Designing a minibinder against a baseplate J/gp47 family protein

An aspartate juts from a loop at one edge of this site, with a glutamate beside it and a stretch of strands and leucine-bearing loops beyond. The target is a baseplate J/gp47 family protein from Enterobacteriaceae, possibly a single domain of it, and the binder was a 93-residue minibinder. Every structure and every change in binding described here was computed, and none was measured.

Target sequence: SREPMIDYLGELVGVYRLAAQPATTTLQFSVDEALTIDVLIPAGTRVSASDSVIFATDTDVVLKAGLLLVNVTSTCTEPGTAGNGWQPAQVSQLLDEIDNVNLLVSNLMASSGGSEQE

Starting binder sequence: DDDELVEFTLSEFNLANDNESVSPEEQRKIREVVLKLAGADPDGGGEKSLRVSRKTRRFLRFLLQSMAYANSQGEEFTDDSMYEVYRVFFSNQ

Predicted starting complex, target first:
Amino acid sequence: SREPMIDYLGELVGVYRLAAQPATTTLQFSVDEALTIDVLIPAGTRVSASDSVIFATDTDVVLKAGLLLVNVTSTCTEPGTAGNGWQPAQVSQLLDEIDNVNLLVSNLMASSGGSEQE
Amino acid sequence: DDDELVEFTLSEFNLANDNESVSPEEQRKIREVVLKLAGADPDGGGEKSLRVSRKTRRFLRFLLQSMAYANSQGEEFTDDSMYEVYRVFFSNQ
């Protein structure tokens, strides 16, 4: 090959600069009634907009006892534009179970920021 | 049960605003619109608690949070945005 060291280090960095970007949105997790326990919602919790469009939460968040809601940013699992344009409440099907808690989820804002690879 | 009637009080608007500043006039307008959508009787003695379905309470809580979030971003939450959220909440039945 012409530049094997560049393939290993430099070209990988260049490829990431041109790579497709996934859409993002902020999700709100909530309960109908305040709980008496804290509930951990781990990073990577999956919420779908459709069969093919899924957002995963970016960080761990805790729904504290006594509170009704917590917000967390999320990122579409698929890069590109498929995750754009989902209006508030359209990202709402929780795919991962949090045992013993009936969690509801919805996005607060239209999803955006996804782009295709050039 | 989503059809079960539950209490919803106007003071719940203030719970959603703990971390965000919404002017008293905006809060009043939001309350007026929410009462109209919930079918509440505004002549029933002012700011009383309402009996609404559990599904309606979820919608009203989410709507309040979306309005407060838009205000925190310097954006106006329009009547058209409100109807789009309503359609999403109630069309997935």

In the starting model, the binder's second helix lay across the site. Its Arg54, Arg57, Arg58 and Arg61 gathered around that aspartate, target Asp32, and the neighbouring Glu33. Further along, binder Phe62, Gln65 and Tyr69 rested on the strands and adjoining loops, while Val88 and Phe89 of the third helix met the target loop around Ala89.

1. With Asn14→Pro and Arg54→Lys, the binder was predicted to bind more tightly than the starting design. Position 14, in a binder loop, had no lasting contact before or after. Arg54 had formed salt bridges with target Asp32 and Glu33, which the lysine gave up, so the contacts did not explain the gain. Proline may have stiffened the loop, but neither substitution was tested alone. Both were carried forward.

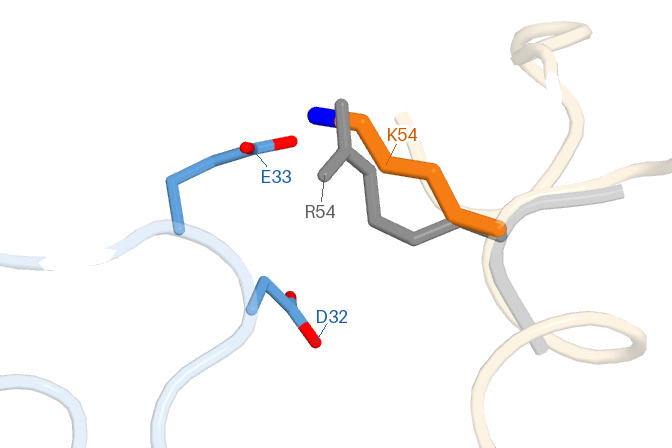
Arg54→Lys beside target Asp32 and Glu33, with the old side chain gray, the new one orange and the target's residues blue, as in all the close-ups. Only one of the repeated predictions is pictured each time, with dashes for its possible hydrogen bonds; only those that persist from model to model count as bonds in the text.

2. Glu12→Gln and Glu75→Arg gave a variant predicted to bind much more weakly than the best design so far. Both positions lay in binder loops, with Glu12 making no regular contact and Glu75 only grazing target Met109. The variant could not be placed on the target with confidence, and such slight contacts offered no explanation.

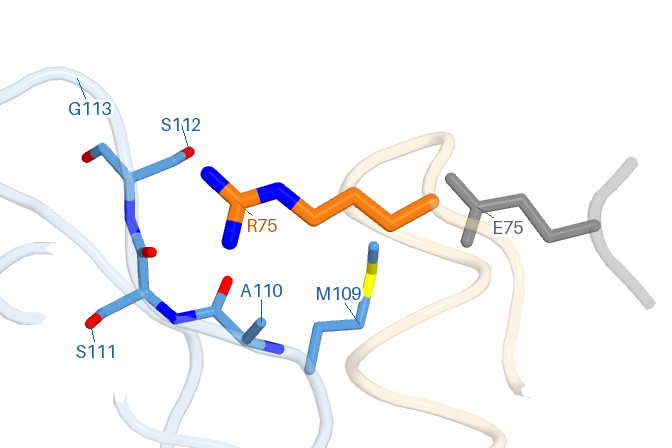
Glu75→Arg near target Met109 to Gly113, with the variant laid onto the earlier design's pose.

3. Leu15→Glu, on its own, was predicted to weaken binding greatly. This loop leucine had packed against target Leu68, and without it no reliable binding position emerged. A carboxylate is a poor partner for a leucine side chain, so the likely cost was a charge in a hydrophobic spot, though the binder's loop may also have been disturbed.

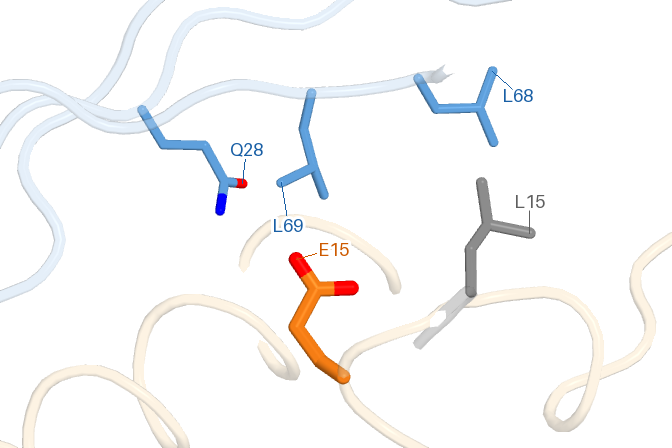
Leu15→Glu near target Gln28, Leu68 and Leu69, with the variant laid onto the earlier design's pose.

4. Ser66→Ala and Val88→Asn were predicted to make the binder bind more tightly. On the third helix, Asn88 preserved the valine's packing against target Ala89 and Gln90 and added a hydrogen bond to the backbone of target Pro88. On the second, Ala66 just brushed target Leu108, as the serine had, while binder Tyr69 lost its packing there. An amide suits exposed loop backbone, but its share of the gain was not isolated. Both substitutions were kept.

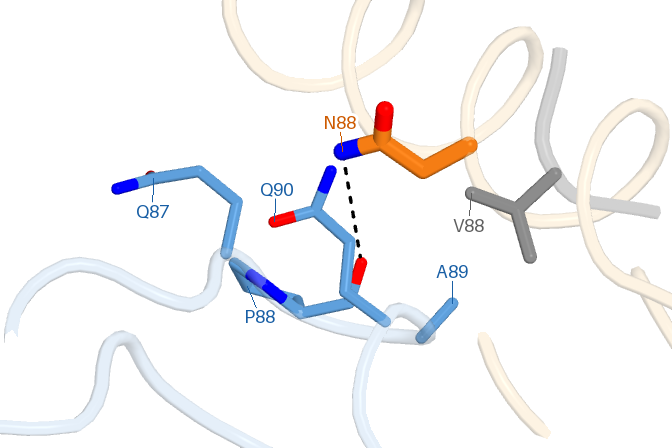
Val88→Asn against target Gln87, Pro88, Ala89 and Gln90.

5. The variant carrying Leu15→Trp and Arg57→Asn was predicted to bind more weakly. Arg57 had hydrogen-bonded to the backbone of target Asp32 and formed a salt bridge with Glu33, and the shorter, neutral asparagine did neither. Position 15 had no persistent contact in either model. Binder Arg61 gained packing on target Leu68 and Gln65 a hydrogen bond to Asn71, but these apparently fell short of compensating.

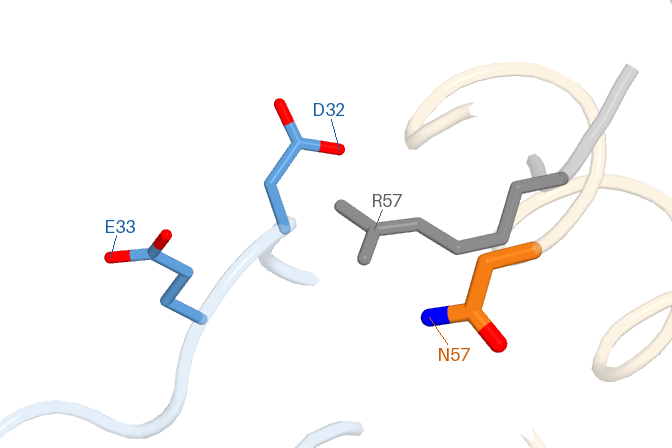
Arg57→Asn beside target Asp32 and Glu33.

6. After Asn17→Arg and Phe62→Met, predicted binding was much weaker. The Phe62 ring had sat among target Pro88, Ala89, Ser106, Asn107 and Leu108, whereas methionine only skimmed this surface. Loop residue 17 also lost its faint touch on target Leu69 and Val70. The missing ring seemed the likelier cause, since a flexible chain offers no comparable flat face.

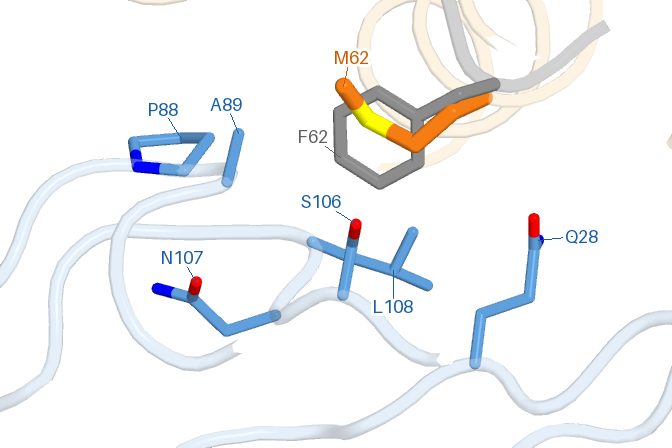
Phe62→Met among target Gln28, Pro88, Ala89, Ser106, Asn107 and Leu108.

7. Gln65→Asn with Ser81→Glu yielded a design predicted to bind more tightly. Gln65 had packed on target Gln28 and Leu69, and the shorter asparagine lay against Leu69 and Leu108. One turn along, binder Tyr69 gained a hydrogen bond to target Thr26 and packing on Thr26 and Leu108, perhaps because the helix could settle closer. Position 81, on the third helix, had no sustained contact either way, though an indirect contribution remained possible. This became the best design so far.

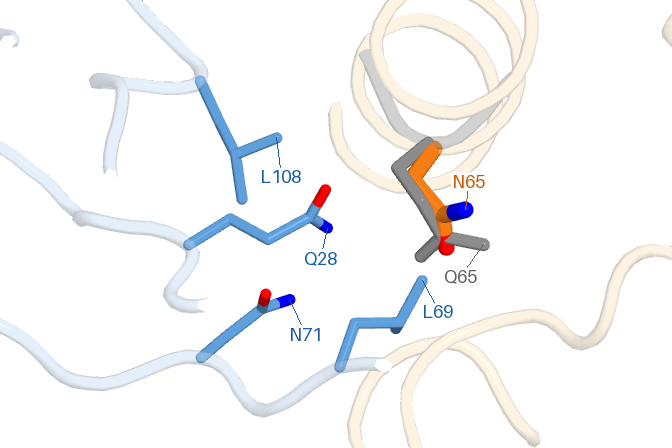
Gln65→Asn near target Gln28, Leu69, Asn71 and Leu108.

8. Leu15→Phe and Arg61→Tyr left the binder predicted to bind more weakly. Tyrosine still packed on target Leu68 but lacked the arginine's hydrogen bond to the Asp32 backbone, and Phe15 only grazed target Leu69, like the leucine before it. Binder Asn65 also came away from Leu69, and Tyr69 from Thr26, suggesting that the disturbance ran along the helix.

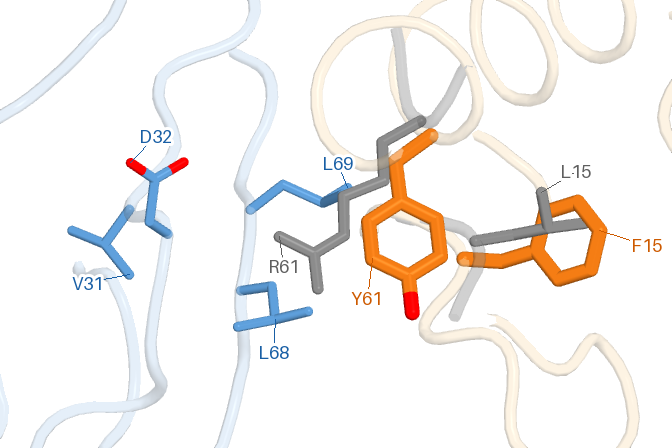
Arg61→Tyr and Leu15→Phe near target Val31, Asp32, Leu68 and Leu69.

9. For Arg61→Phe with Ala66→Leu, the prediction was weaker binding. Phenylalanine, like tyrosine, kept the packing on target Leu68 and lost the bond to the Asp32 backbone. Leu66 packed more fully than alanine, against target Pro88 and Leu108, yet binder Tyr69 lost its hold on Thr26. That loss had also accompanied the previous ring at 61, so it could not be pinned on the leucine.

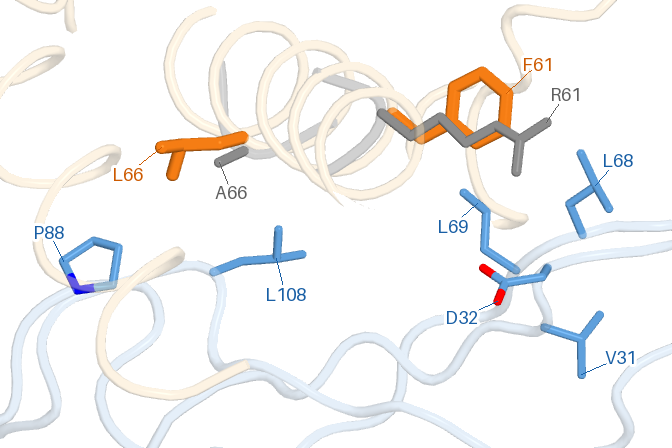
Arg61→Phe and Ala66→Leu near target Val31, Asp32, Leu68, Leu69, Pro88 and Leu108.

10. Arg58→His together with Arg61→Lys was predicted to bind far more weakly. Arg58 had formed a salt bridge with target Asp32 and packed on it and Leu104, while Arg61 had held the Asp32 backbone. The variant found no dependable placement. Histidine is short and mostly neutral, and lysine lacks arginine's broad hydrogen-bonding group, so together they probably undid the grip on this loop.

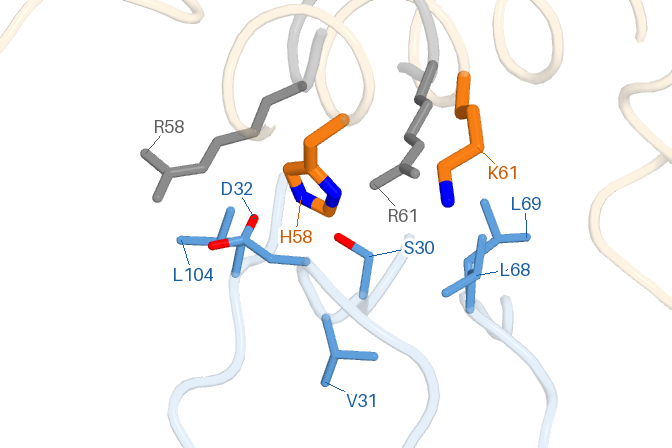
Arg58→His and Arg61→Lys near target Ser30 to Asp32, Leu68, Leu69 and Leu104, with the variant laid onto the earlier design's pose.

11. Pro14→Leu and Phe62→Ile produced a large drop in predicted binding. Pro14 had by then come to rest on target Leu68, and Phe62 still filled its place between Pro88 and Leu108. No trustworthy complex was obtained. Either substitution could have been responsible, but the earlier methionine result also suggested that hydrophobicity alone was not enough at 62.

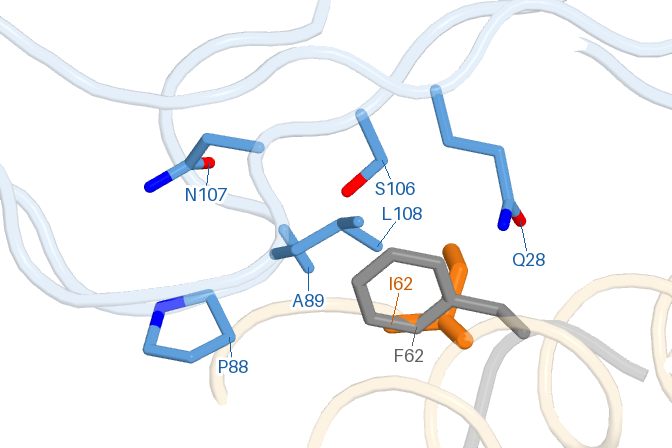
Phe62→Ile among target Gln28, Pro88, Ala89 and Ser106 to Leu108, with the variant laid onto the earlier design's pose.

12. With Asn88→Ser and Asn92→Ile, both on the third helix, the binder was predicted to bind about as tightly as before. Ser88 packed on target Ala89 without the hydrogen bond to Pro88, and Ile92 lost a slight touch on Gln90. Binder Glu81, Glu84 and Val85 picked up packing on the same target loop, perhaps making up the difference, while Arg58 lost its packing on Asp32. Neither substitution was retained.

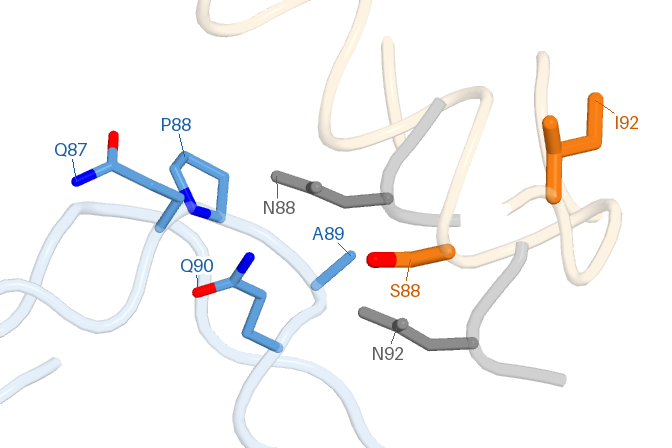
Asn88→Ser and Asn92→Ile beside target Gln87 to Gln90.

13. Asp18→Pro and Tyr69→Phe made little difference to predicted binding. Loop position 18 stayed clear of the target. Binder Phe69 gave up the hydrogen bond to target Thr26 but still packed on Thr26, Leu108 and Met109. The pair was set aside.

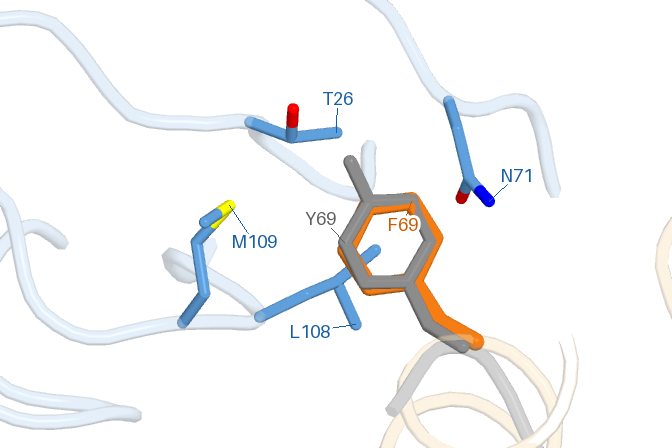
Tyr69→Phe near target Thr26, Asn71, Leu108 and Met109.

14. Tyr69→Phe alone left predicted binding essentially unchanged. Again the packing survived and the hydrogen bond to target Thr26 went. The hydroxyl therefore seemed to add little, perhaps because water can satisfy such a group equally well. The best design so far kept its tyrosine.

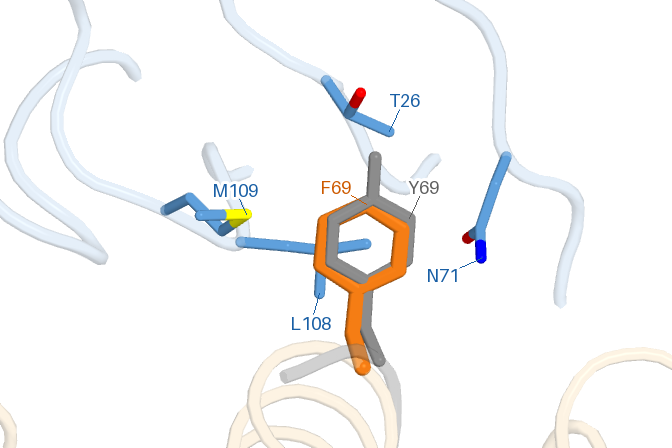
Tyr69→Phe as a single substitution, near target Thr26, Asn71, Leu108 and Met109.

15. Tyr86→Lys gave a binder predicted to bind more tightly. Neither side chain at this third-helix position engaged the target, and the only other change was that binder Arg58 lost its packing on Asp32. The contacts did not account for the gain, which may have come from the binder's own fold or overall charge. Lys86 was carried forward.

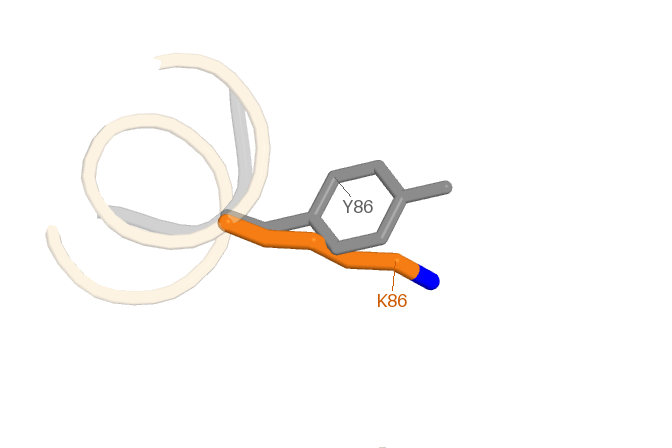
Tyr86→Lys, with no target residue close enough to be drawn.

16. Combining Asn17→Asp with Arg61→Tyr, the next variant was predicted to bind more weakly. Asn17 had by then formed a hydrogen bond to the backbone of target Asn71, which aspartate did not keep, and Tyr61 again packed on Leu68 without bonding to Asp32. Binder Lys54 took over the Glu33 salt bridge from Arg57, and Arg58 and Phe62 gained some packing, but Pro14 left target Leu69 and Asn65 lost a hydrogen bond to Gln28. Either lost backbone bond could have started this rearrangement.

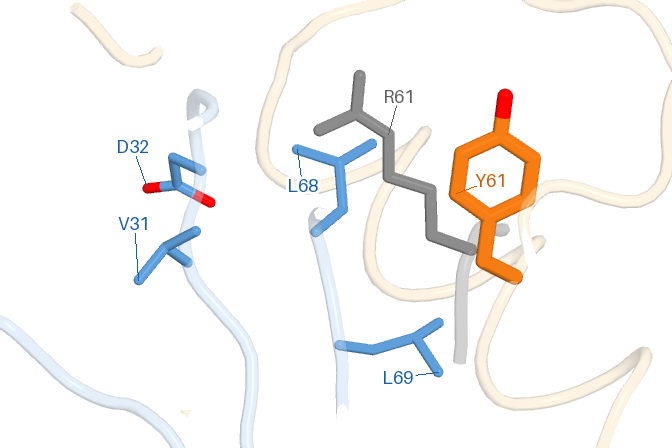
Arg61→Tyr near target Val31, Asp32, Leu68 and Leu69.

17. Glu20→Leu and Val85→Ile were predicted to bind neither more tightly nor more weakly. Loop position 20 remained out of contact, and on the third helix isoleucine packed on target Pro88 as valine had. Binder Arg58, Phe62 and Ala66 gained packing while Pro14 lost target Leu69, with no evident net benefit. These substitutions were not kept.

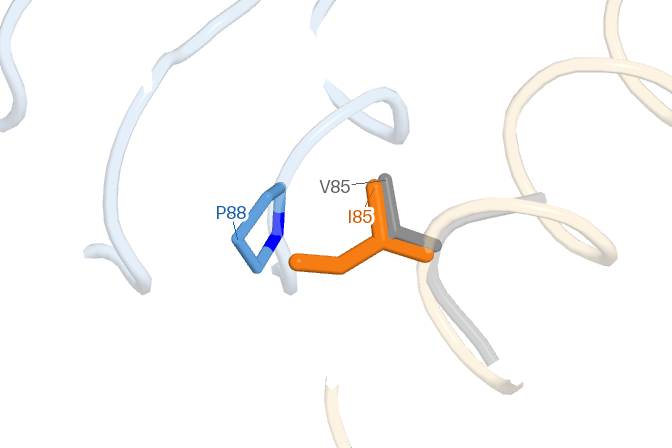
Val85→Ile against target Pro88.

The best design overall came from trial 15 and carried Asn14→Pro, Arg54→Lys, Gln65→Asn, Ser66→Ala, Ser81→Glu, Tyr86→Lys and Val88→Asn. It was predicted to bind much more tightly than the starting design, with a confidently modelled interface.

Final binder sequence: DDDELVEFTLSEFPLANDNESVSPEEQRKIREVVLKLAGADPDGGGEKSLRVSKKTRRFLRFLLNAMAYANSQGEEFTDDEMYEVKRNFFSNQ

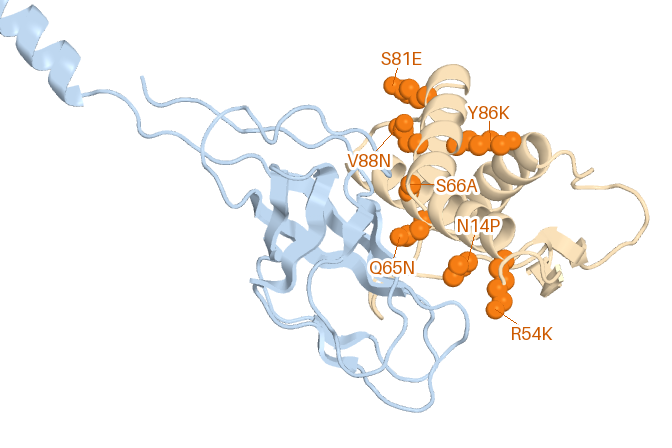
The whole final complex, with the target pale blue, the binder pale orange and the side chains that differ from the start as orange spheres.

The predictions favored a binder whose second helix held the target's Asp32 and Glu33 loop with arginines at 57, 58 and 61, reaching both carboxylates and backbone, while an arginine at 54 was dispensable. Along the same helix they favored phenylalanine at 62 against target Ser106 to Leu108, asparagine at 65 bonding to Gln28 and Asn71, alanine at 66, and either tyrosine or phenylalanine at 69 over Thr26, Leu108 and Met109. In the binder's loop, the favored design had Pro14 on target Leu68 and Leu69, leucine at 15, and Asn17 bonding to the Asn71 backbone. The third helix met target Pro88 to Gln90 more forgivingly, accepting valine or isoleucine at 85 and asparagine or serine at 88, with lysine preferred to tyrosine at 86, away from the interface.

The clearest thing to avoid was glutamate at 15. The predictions also went against aromatic rings at 61, aliphatic replacements at 62, loss of the arginines at 57 and 58, and the changes at 12 and 75, although each of these was seen only alongside another substitution.